Substitutions in an antibody Fv against a HicB-like antitoxin

The target is the HicB-like antitoxin of toxin-antitoxin system domain-containing protein.

Target sequence: MKTISEIRKGGIDFEIAIEQDEDGWVIVTIPALPGCVSQGKTESEAKKNSAEAIGLHLSALARDSLTRRLPGEPGGSP

Starting Fv, numbered sequentially along each chain: VH: EVQLVESGAEVKKPGSSVKVSCKASGGLKKRYAITWVRQAPGQGLEWVGGFIIVTKTANYAQKFQGRVTITADESTSTAYMELTSLTSEDTAVYYCARDGFVRGFSDYPWGQGTLVTVSS VL: DIQLTQSPSSLSASVGDRVTITCQASQDVYKLLNWYQQKPGKAPNLLIYDATNLQTGVPSRFRGSGSGTDFTFTISSLQPEDIATYYCQQTFGFRYTFGQGTRLEIK

Here is the predicted structure of the unmutated complex.
């Protein structure tokens, strides 16, 4: 069963999808961030972990964008 | 007690392709990702890529972009790595490994490794 | 891709010695840095995750520290079974890289 909820991170509200696997683990996916996934034994734990995962994922995306926009960095790829 | 069992060793000619399988005895659950790591003889570990089960998305190391495809079949509990346009530099042991999104919650088993030898 | 450079590439130490290995990332990886041990003929084994956390079942003599770009792995008192090659691995953005490895031998 899939539940839609929200989580606030960095002043932004993210829609999240919450579901359980066969073993009762709670999995959180973030539709706006397809590569961002988190988990926990409880819904509360999974939501907490996903807030941290969102922050890290946004940092990765921002780093990739800035690297593309700032050519000429030593060791950077063209 | 999850085990990852990889397919057998392969000998390939340059220019051909190889597809290595990795079967997980405990299944491919949505909370996991599967990664592939290779090791050429006498060399270090090299990440090839990974696949997120729940989102069905893959990421690959830059050097393999365009030559590698990583997939998973939840119904057979099997992940696959296919590498194309092989050269002798692709000779290595290829490991599959299970990963998670939050460390500390589960074991991180590795397969036994599959030797792929590319020679003319 | 983010480059990881380990130092030293190899070392020899005596049983009971304190061993220190460093790993430097080419850009900030926050605390997303793991340490693996690999013995000859075997798959790698996770020792430390997210810079400082000991994996379940790993002896407490293994320790990790650091964040950002500079990380340290320490064995407080070297044991004979610690002969192995050690690798750092970063996991930032689900695009992993490994360091080149550090071969550890007993004198």
């Amino acid at each position: 069963m899939k539940t839609i909820s929200e989580i606030r991170k960095g002043g932004i509200d993210f829609e999240i999808a919450i579901e359980q696997d066969e073993d009762g683990w709670v999995i959180v996916t973030i539709p706006a961030l397809p590569g961002c996934v988190s988990q926990g034994k409880t819904e509360s734990e999974a939501k907490k972990n996903s807030a941290e995962a969102i922050g890290l994922h946004l940092s990765a995306l921002a780093r990739d964008s800035l690297t593309r926009r700032l050519p000429g960095e030593p060791g950077g790829s063209p | 007690e999850v085990q990852l069992v990889e397919s057998g060793a392969e000998v390939k000619k340059p220019g051909s392709s190889v597809k290595v399988s990795c079967k997980a005895s405990g299944g491919l659950k949505k909370r996991y990702a599967i990664t592939w790591v290779r090791q050429a003889p006498g060399q270090g570990l090299e990440w090839v890529g990974g696949f997120i089960i729940v989102t069905k998305t893959a990421n690959y190391a830059q050097k393999f972009q365009g030559r590698v495809t990583i997939t998973a079949d939840e119904s057979t509990s099997t992940a696959y790595m296919e590498l194309t346009s092989l050269t002798s530099e692709d000779t290595a042991v290829y490991y599959c490994a299970r990963d998670g999104f939050v460390r500390g919650f589960s074991d991180y088993p590795w397969g036994q490794g599959t030797l792929v030898t590319v020679s003319s | 891709d983010i480059q990881l450079t380990q130092s030293p590439s190899s070392l020899s130490a005596s049983v009971g010695d304190r061993v220190t290995i460093t790993c430097q990332a080419s850009q900030d990886v926050y605390k997303l840095l793991n340490w693996y041990q690999q013995k000859p003929g075997k798959a790698p084994n996770l020792l430390i995750y997210d810079a400082t956390n000991l994996q379940t079942g790993v002896p407490s003599r293994f320790r990790g520290s650091g964040s950002g770009t500079d990380f340290t792995f320490t064995i407080s008192s070297l044991q004979p079974e610690d002969i192995a090659t050690y690798y750092c691995q970063q996991t930032f953005g689900f695009r992993y890289t490994f360091g080149q490895g550090t071969r550890l031998e007993i004198k």

All structures and binding effects described here are computed, and none has been measured.

1. What does heavy N59Y/light Q27F do to the starting design? Prediction: The modelled interaction gets much stronger, and this mutant becomes the working design. Heavy N59 has no stable contact, whereas Y59 lies against target G35 and hydrogen-bonds to its backbone. Light F27 gives up glutamine's hydrogen bond to target R63 but still packs there, plausibly because aromatic rings pair well with arginine. Light F94 also gains target A60 and L61, while heavy I52 loosens from target G35. The credit cannot be divided between the two substitutions.

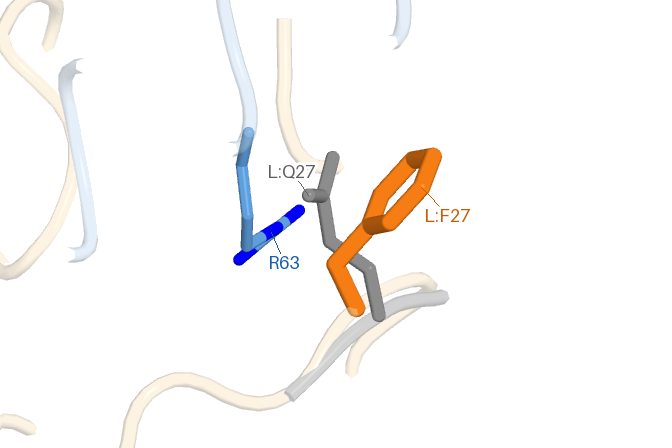
Light Q27F beside target R63, with the old side chain gray, the new one orange and target residues blue. Here and below, any dashes link polar atoms that lie close in one sampled model; only those that persist from model to model count as bonds in the text.

2. How does heavy I52L/light F94T compare with the working design? Prediction: The calculation disfavors it. Heavy L52 sits more firmly on target G35, but light T94 only grazes target H57, where phenylalanine covers H57, A60 and L61. The lost packing may outweigh the gain.

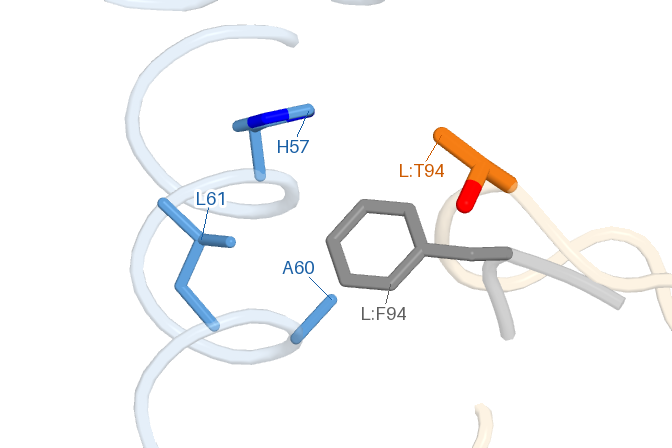
Light F94T with target H57, A60 and L61.

3. What comes of adding a hydroxyl through heavy F105Y? Prediction: It is predicted to strengthen binding and joins the working design. Phenylalanine at this CDR-H3 position contacts only target W25. Tyrosine also lies against target Q39, G40 and E45, and hydrogen-bonds to E45 and N49. The site appears to suit a ring with a polar tip that can reach these two helix residues.

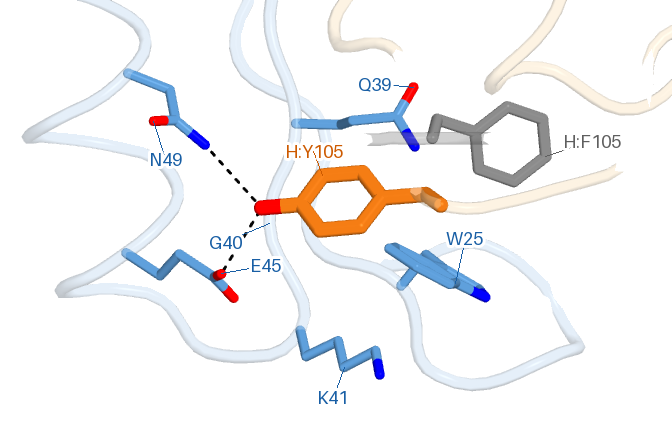
Heavy F105Y with target W25, Q39, G40, K41, E45 and N49.

4. Does heavy F101L/light F94Q help or hurt? Prediction: The pair is predicted to be harmful. Heavy L101 keeps target V37 and adds S38, but light Q94 only brushes target G35 and H57, replacing a ring that rests on H57. Heavy Y105 also loses target G40. Removing either phenylalanine could be responsible.

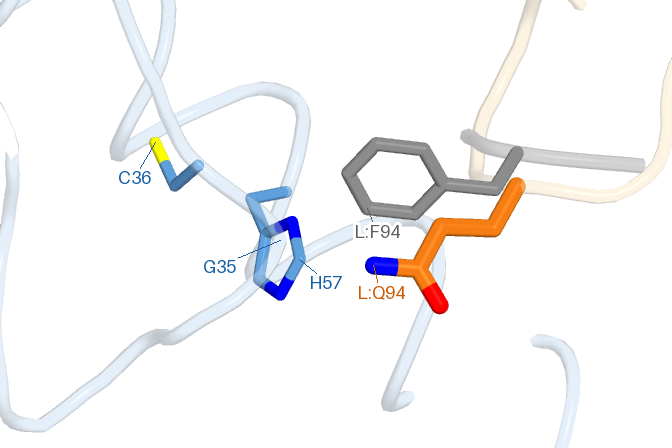
Light F94Q with target G35, C36 and H57.

5. What happens in CDR-L3 with light F92S/F94Y? Prediction: The modelled interaction gets weaker. Light S92 hydrogen-bonds to target R63 but abandons the packing on S59 and A60. Since light Y94 still contacts target H57, the loss of bulk at light 92 is the likelier cause.

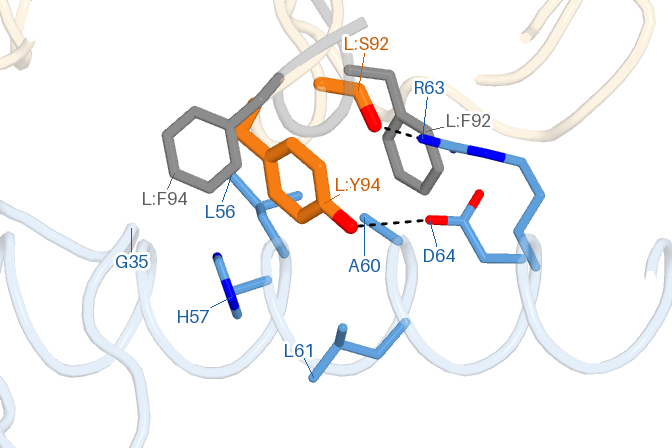
Light F92S/F94Y with target residues including L56, H57, A60 and R63.

6. How does the interface respond to heavy Y105G? Prediction: The substitution is predicted to be deleterious. Glycine loses all of tyrosine's packing and both hydrogen bonds, the binder shifts, and heavy V102 leaves target Q39 and N49. New contacts, including a salt bridge from heavy R103 to target E52, apparently do not compensate. The tyrosine may help hold the loop in place.

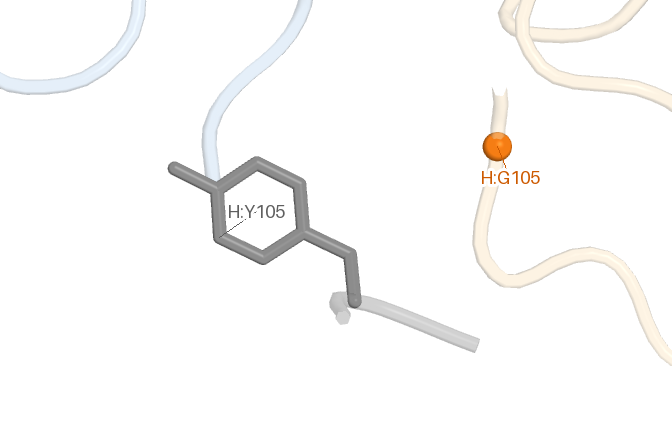
Heavy Y105G, with the old binder overlaid on the new pose and no target residue near enough to draw.

7. What is the effect of heavy Y59N/light F94P? Prediction: It is predicted to be beneficial, and this mutant becomes the working design. Light P94 trades phenylalanine's contact with target H57 for A60 and D64, and its rigid ring may shape CDR-L3 to fit the helix. Heavy 59 returns to its starting residue, with no lasting contact on either side of this comparison. Heavy I52 gains target V37, while heavy K29 loses its salt bridge to target E22 and heavy Y105 loses some packing. Proline is a plausible source of the gain, but it is not tested alone.

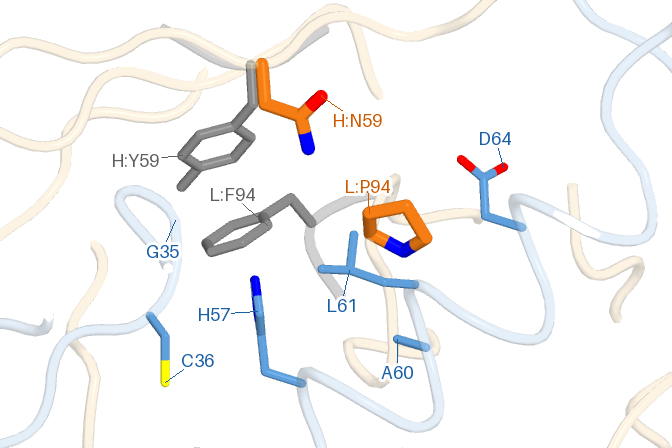
Heavy Y59N/light F94P with target G35, C36, H57, A60, L61 and D64.

8. What does a positive charge do in heavy Y105R? Prediction: It is predicted to weaken binding. Arginine could in principle pair with target E45, yet it finds no stable partner. Tyrosine's packing on target W25 and Q39 disappears, along with its hydrogen bonds to E45 and N49. A flexible charged chain seems a poor replacement for the ring.

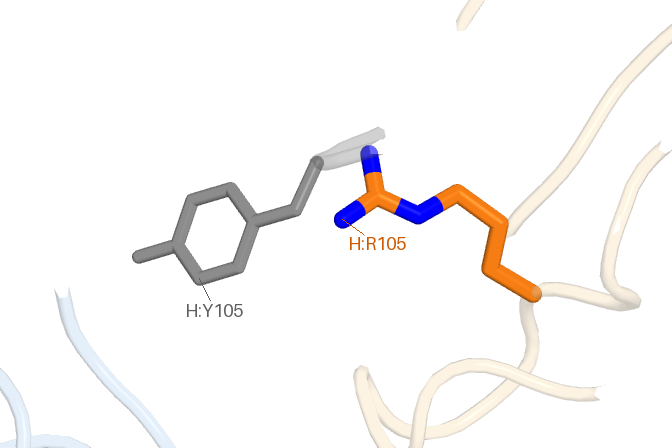
Heavy Y105R, with the old binder overlaid on the new pose and no target residue near enough to draw.

9. How does heavy F101Y/light Y30L fare? Prediction: The calculation strongly disfavors it. Heavy Y101 retains target V37 and adds a backbone hydrogen bond to Q39. Light L30, however, scarcely reaches target L56, on which tyrosine rests, and light I2 loses target R63. The contacts point toward the light substitution, though the two are not separated.

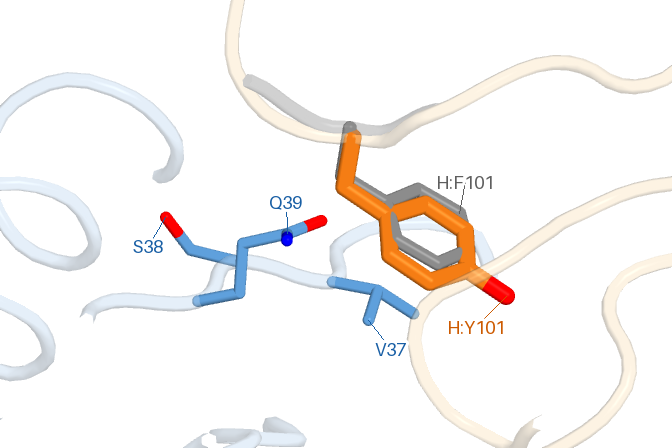
Heavy F101Y with target V37, S38 and Q39.

10. What follows from light F27V/Y30F in CDR-L1? Prediction: The modelled interaction gets weaker. Light F30 keeps target L56 and adds S59, so this packing does not need the hydroxyl. Light V27 loses target R63, as does light I2, suggesting that valine is too short to cover the arginine.

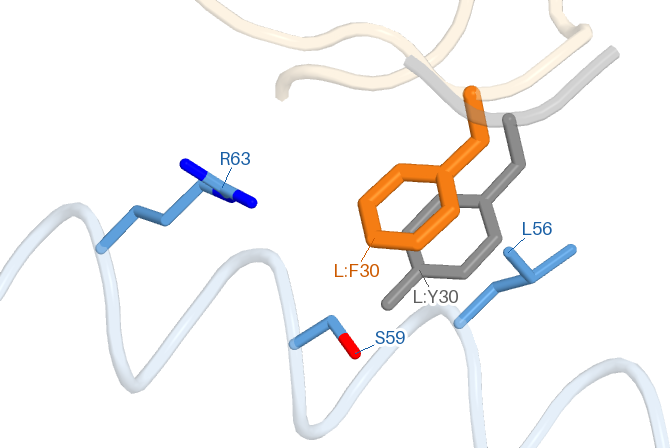
Light Y30F with target L56, S59 and R63.

11. What if light F92M exchanges a ring for a flexible chain? Prediction: The substitution is predicted to be neutral, and the working design keeps phenylalanine. Methionine preserves the contacts with target S59 and A60 and also reaches L56. Hydrophobic bulk seems to matter more here than aromaticity.

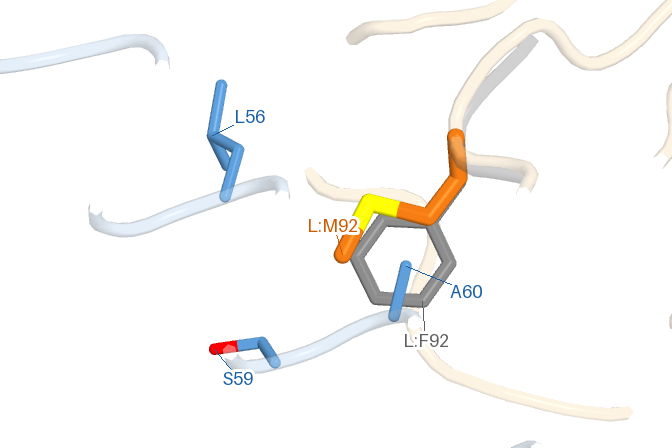
Light F92M with target L56, S59 and A60.

12. What happens when light F27Q/P94F restores two starting residues? Prediction: It is predicted to weaken binding greatly. Neither restored residue holds a contact, so light 27 loses target R63 and light 94 loses target A60 and D64. Heavy I52 and T55 also come away from target V37 and T29, respectively. This supports light F27 and P94 as a pair without ranking them.

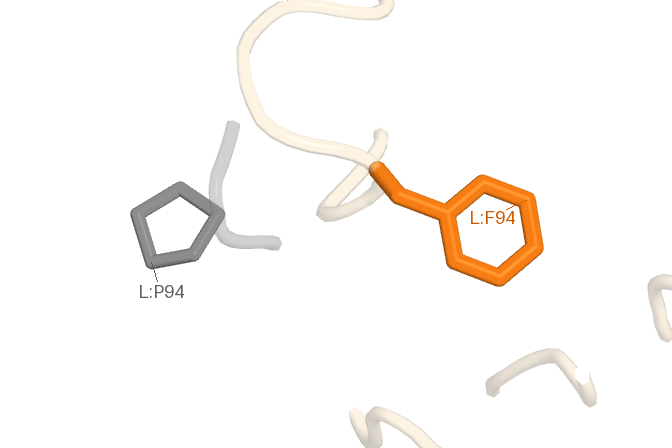
Light P94F, with the old binder overlaid on the new pose and no target residue near enough to draw.

13. How does heavy Y105F/light F27L compare? Prediction: This mutant is predicted to be deleterious. Heavy F105 keeps target W25 but loses Q39 and, lacking a hydroxyl, the hydrogen bonds to E45 and N49. That agrees with mutant 3. Light L27 still contacts target R63, but light I2, L32 and P94 each lose a contact with the target helix, so both substitutions may contribute.

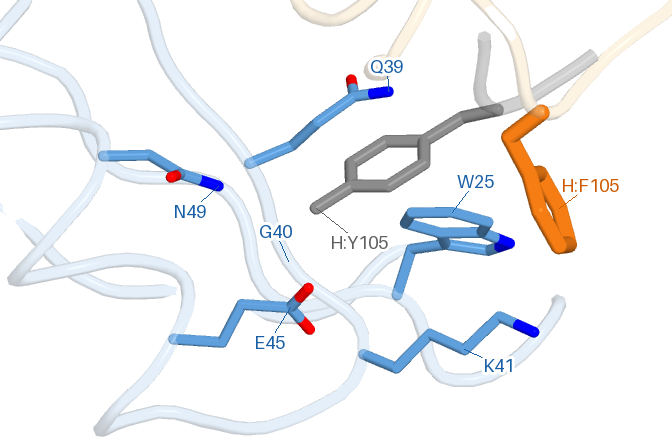
Heavy Y105F with target W25, Q39, G40, K41, E45 and N49.

14. What does removing a charge through light R95N do? Prediction: The modelled interaction gets much weaker. Light R95 forms a salt bridge with target D64 while lying near the similarly charged target R68. Asparagine engages neither, and light P94 slips off target A60. The salt bridge appears to be worth more than any relief from repulsion.

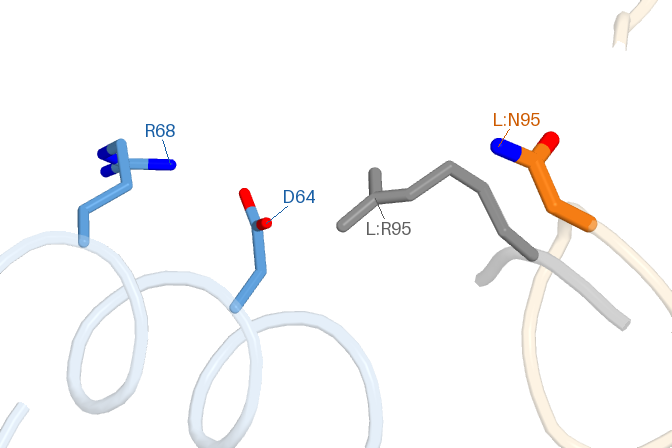
Light R95N with target D64 and R68.

15. What results from heavy R31T/Y105F? Prediction: The combination is predicted to be harmful. Heavy T31 still packs against target W25 and I27 and adds Q39, but it cannot form arginine's salt bridges to D21 and D23. Heavy F105 loses both hydrogen bonds and only skims target Q39. Because phenylalanine is already disfavored relative to tyrosine there, the cost of heavy R31T itself is uncertain.

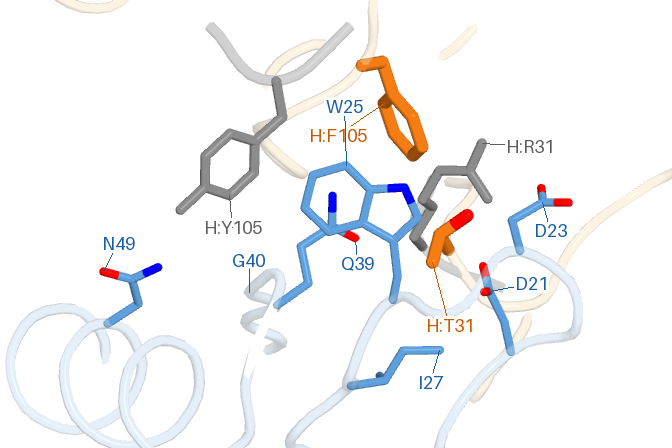
Heavy R31T/Y105F with target D21, D23, W25, I27, Q39, G40 and N49.

16. How does heavy Y105W/light F27Q affect the complex? Prediction: It is strongly disfavored by the calculation. Heavy W105 covers target W25, Q39, G40 and E45 but makes neither of tyrosine's hydrogen bonds. Light Q27 hardly meets target R63, and light I2 loses that contact. Broader packing and a new salt bridge from light D28 to target R63 seem unable to offset these losses.

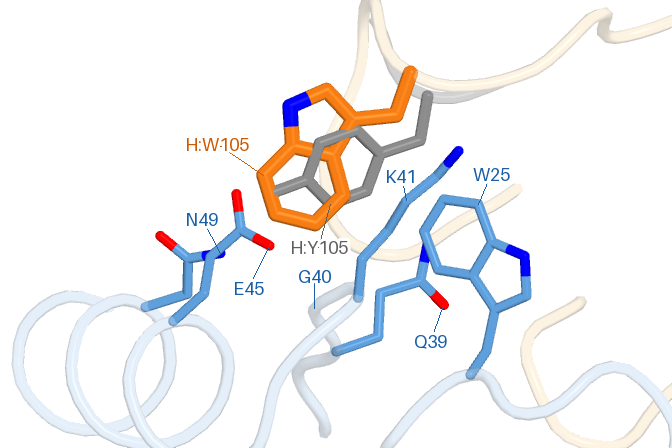
Heavy Y105W with target W25, Q39, G40, K41, E45 and N49.

17. What is the outcome of heavy K29H/light F92G? Prediction: The pair is predicted to be highly deleterious. Heavy H29 rests on target E22 in place of lysine's salt bridge to D23. Light G92 has no side chain to cover target S59 and A60, and light P94 loses both its contacts, perhaps because glycine loosens the loop. Either substitution could carry much of the cost.

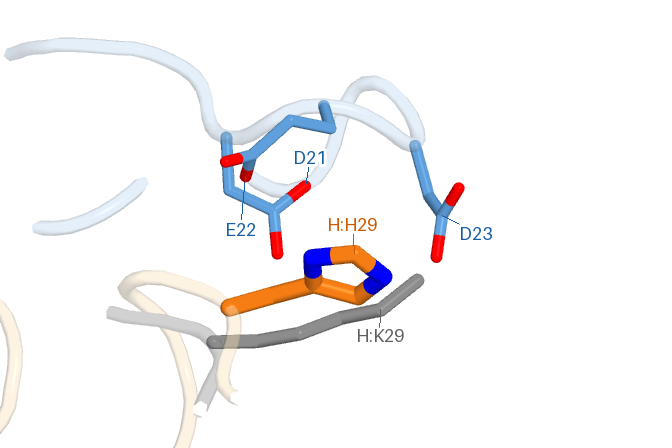
Heavy K29H with target D21, E22 and D23.

The best design overall is mutant 7, which differs from the start by heavy F105Y and light Q27F/F94P. It is predicted to bind much more strongly than the starting Fv, and its interface is modelled with confidence.

Final Fv: VH: EVQLVESGAEVKKPGSSVKVSCKASGGLKKRYAITWVRQAPGQGLEWVGGFIIVTKTANYAQKFQGRVTITADESTSTAYMELTSLTSEDTAVYYCARDGFVRGYSDYPWGQGTLVTVSS VL: DIQLTQSPSSLSASVGDRVTITCQASFDVYKLLNWYQQKPGKAPNLLIYDATNLQTGVPSRFRGSGSGTDFTFTISSLQPEDIATYYCQQTFGPRYTFGQGTRLEIK

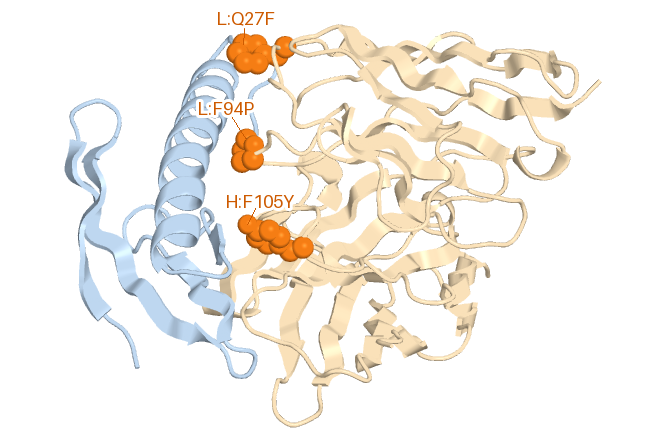
The whole final complex, with the target pale blue, the binder pale orange and the side chains that differ from the start as orange spheres.

On the heavy chain, the predictions favor tyrosine at 105, with its ring on target W25 and Q39 and hydrogen bonds to E45 and N49. Phenylalanine, glycine and arginine each do worse in direct comparisons. The favored design also sets basic heavy K29, K30 and R31 against acidic target E19, D21 and D23, and hydrophobic heavy I52, V54 and F101 around target V37, although none of these is tested alone.

On the light chain, the predictions favor covering the target helix from L56 to D64. Single substitutions support arginine at light 95 for target D64 and allow either phenylalanine or methionine at light 92. Paired substitutions suggest phenylalanine at light 27 against target R63, an aromatic ring at light 30 against target L56, and proline at light 94. The calculations argue against shrinking light 27, 30 or 92, removing the charge at light 95, or giving up the hydrogen bonds of heavy Y105.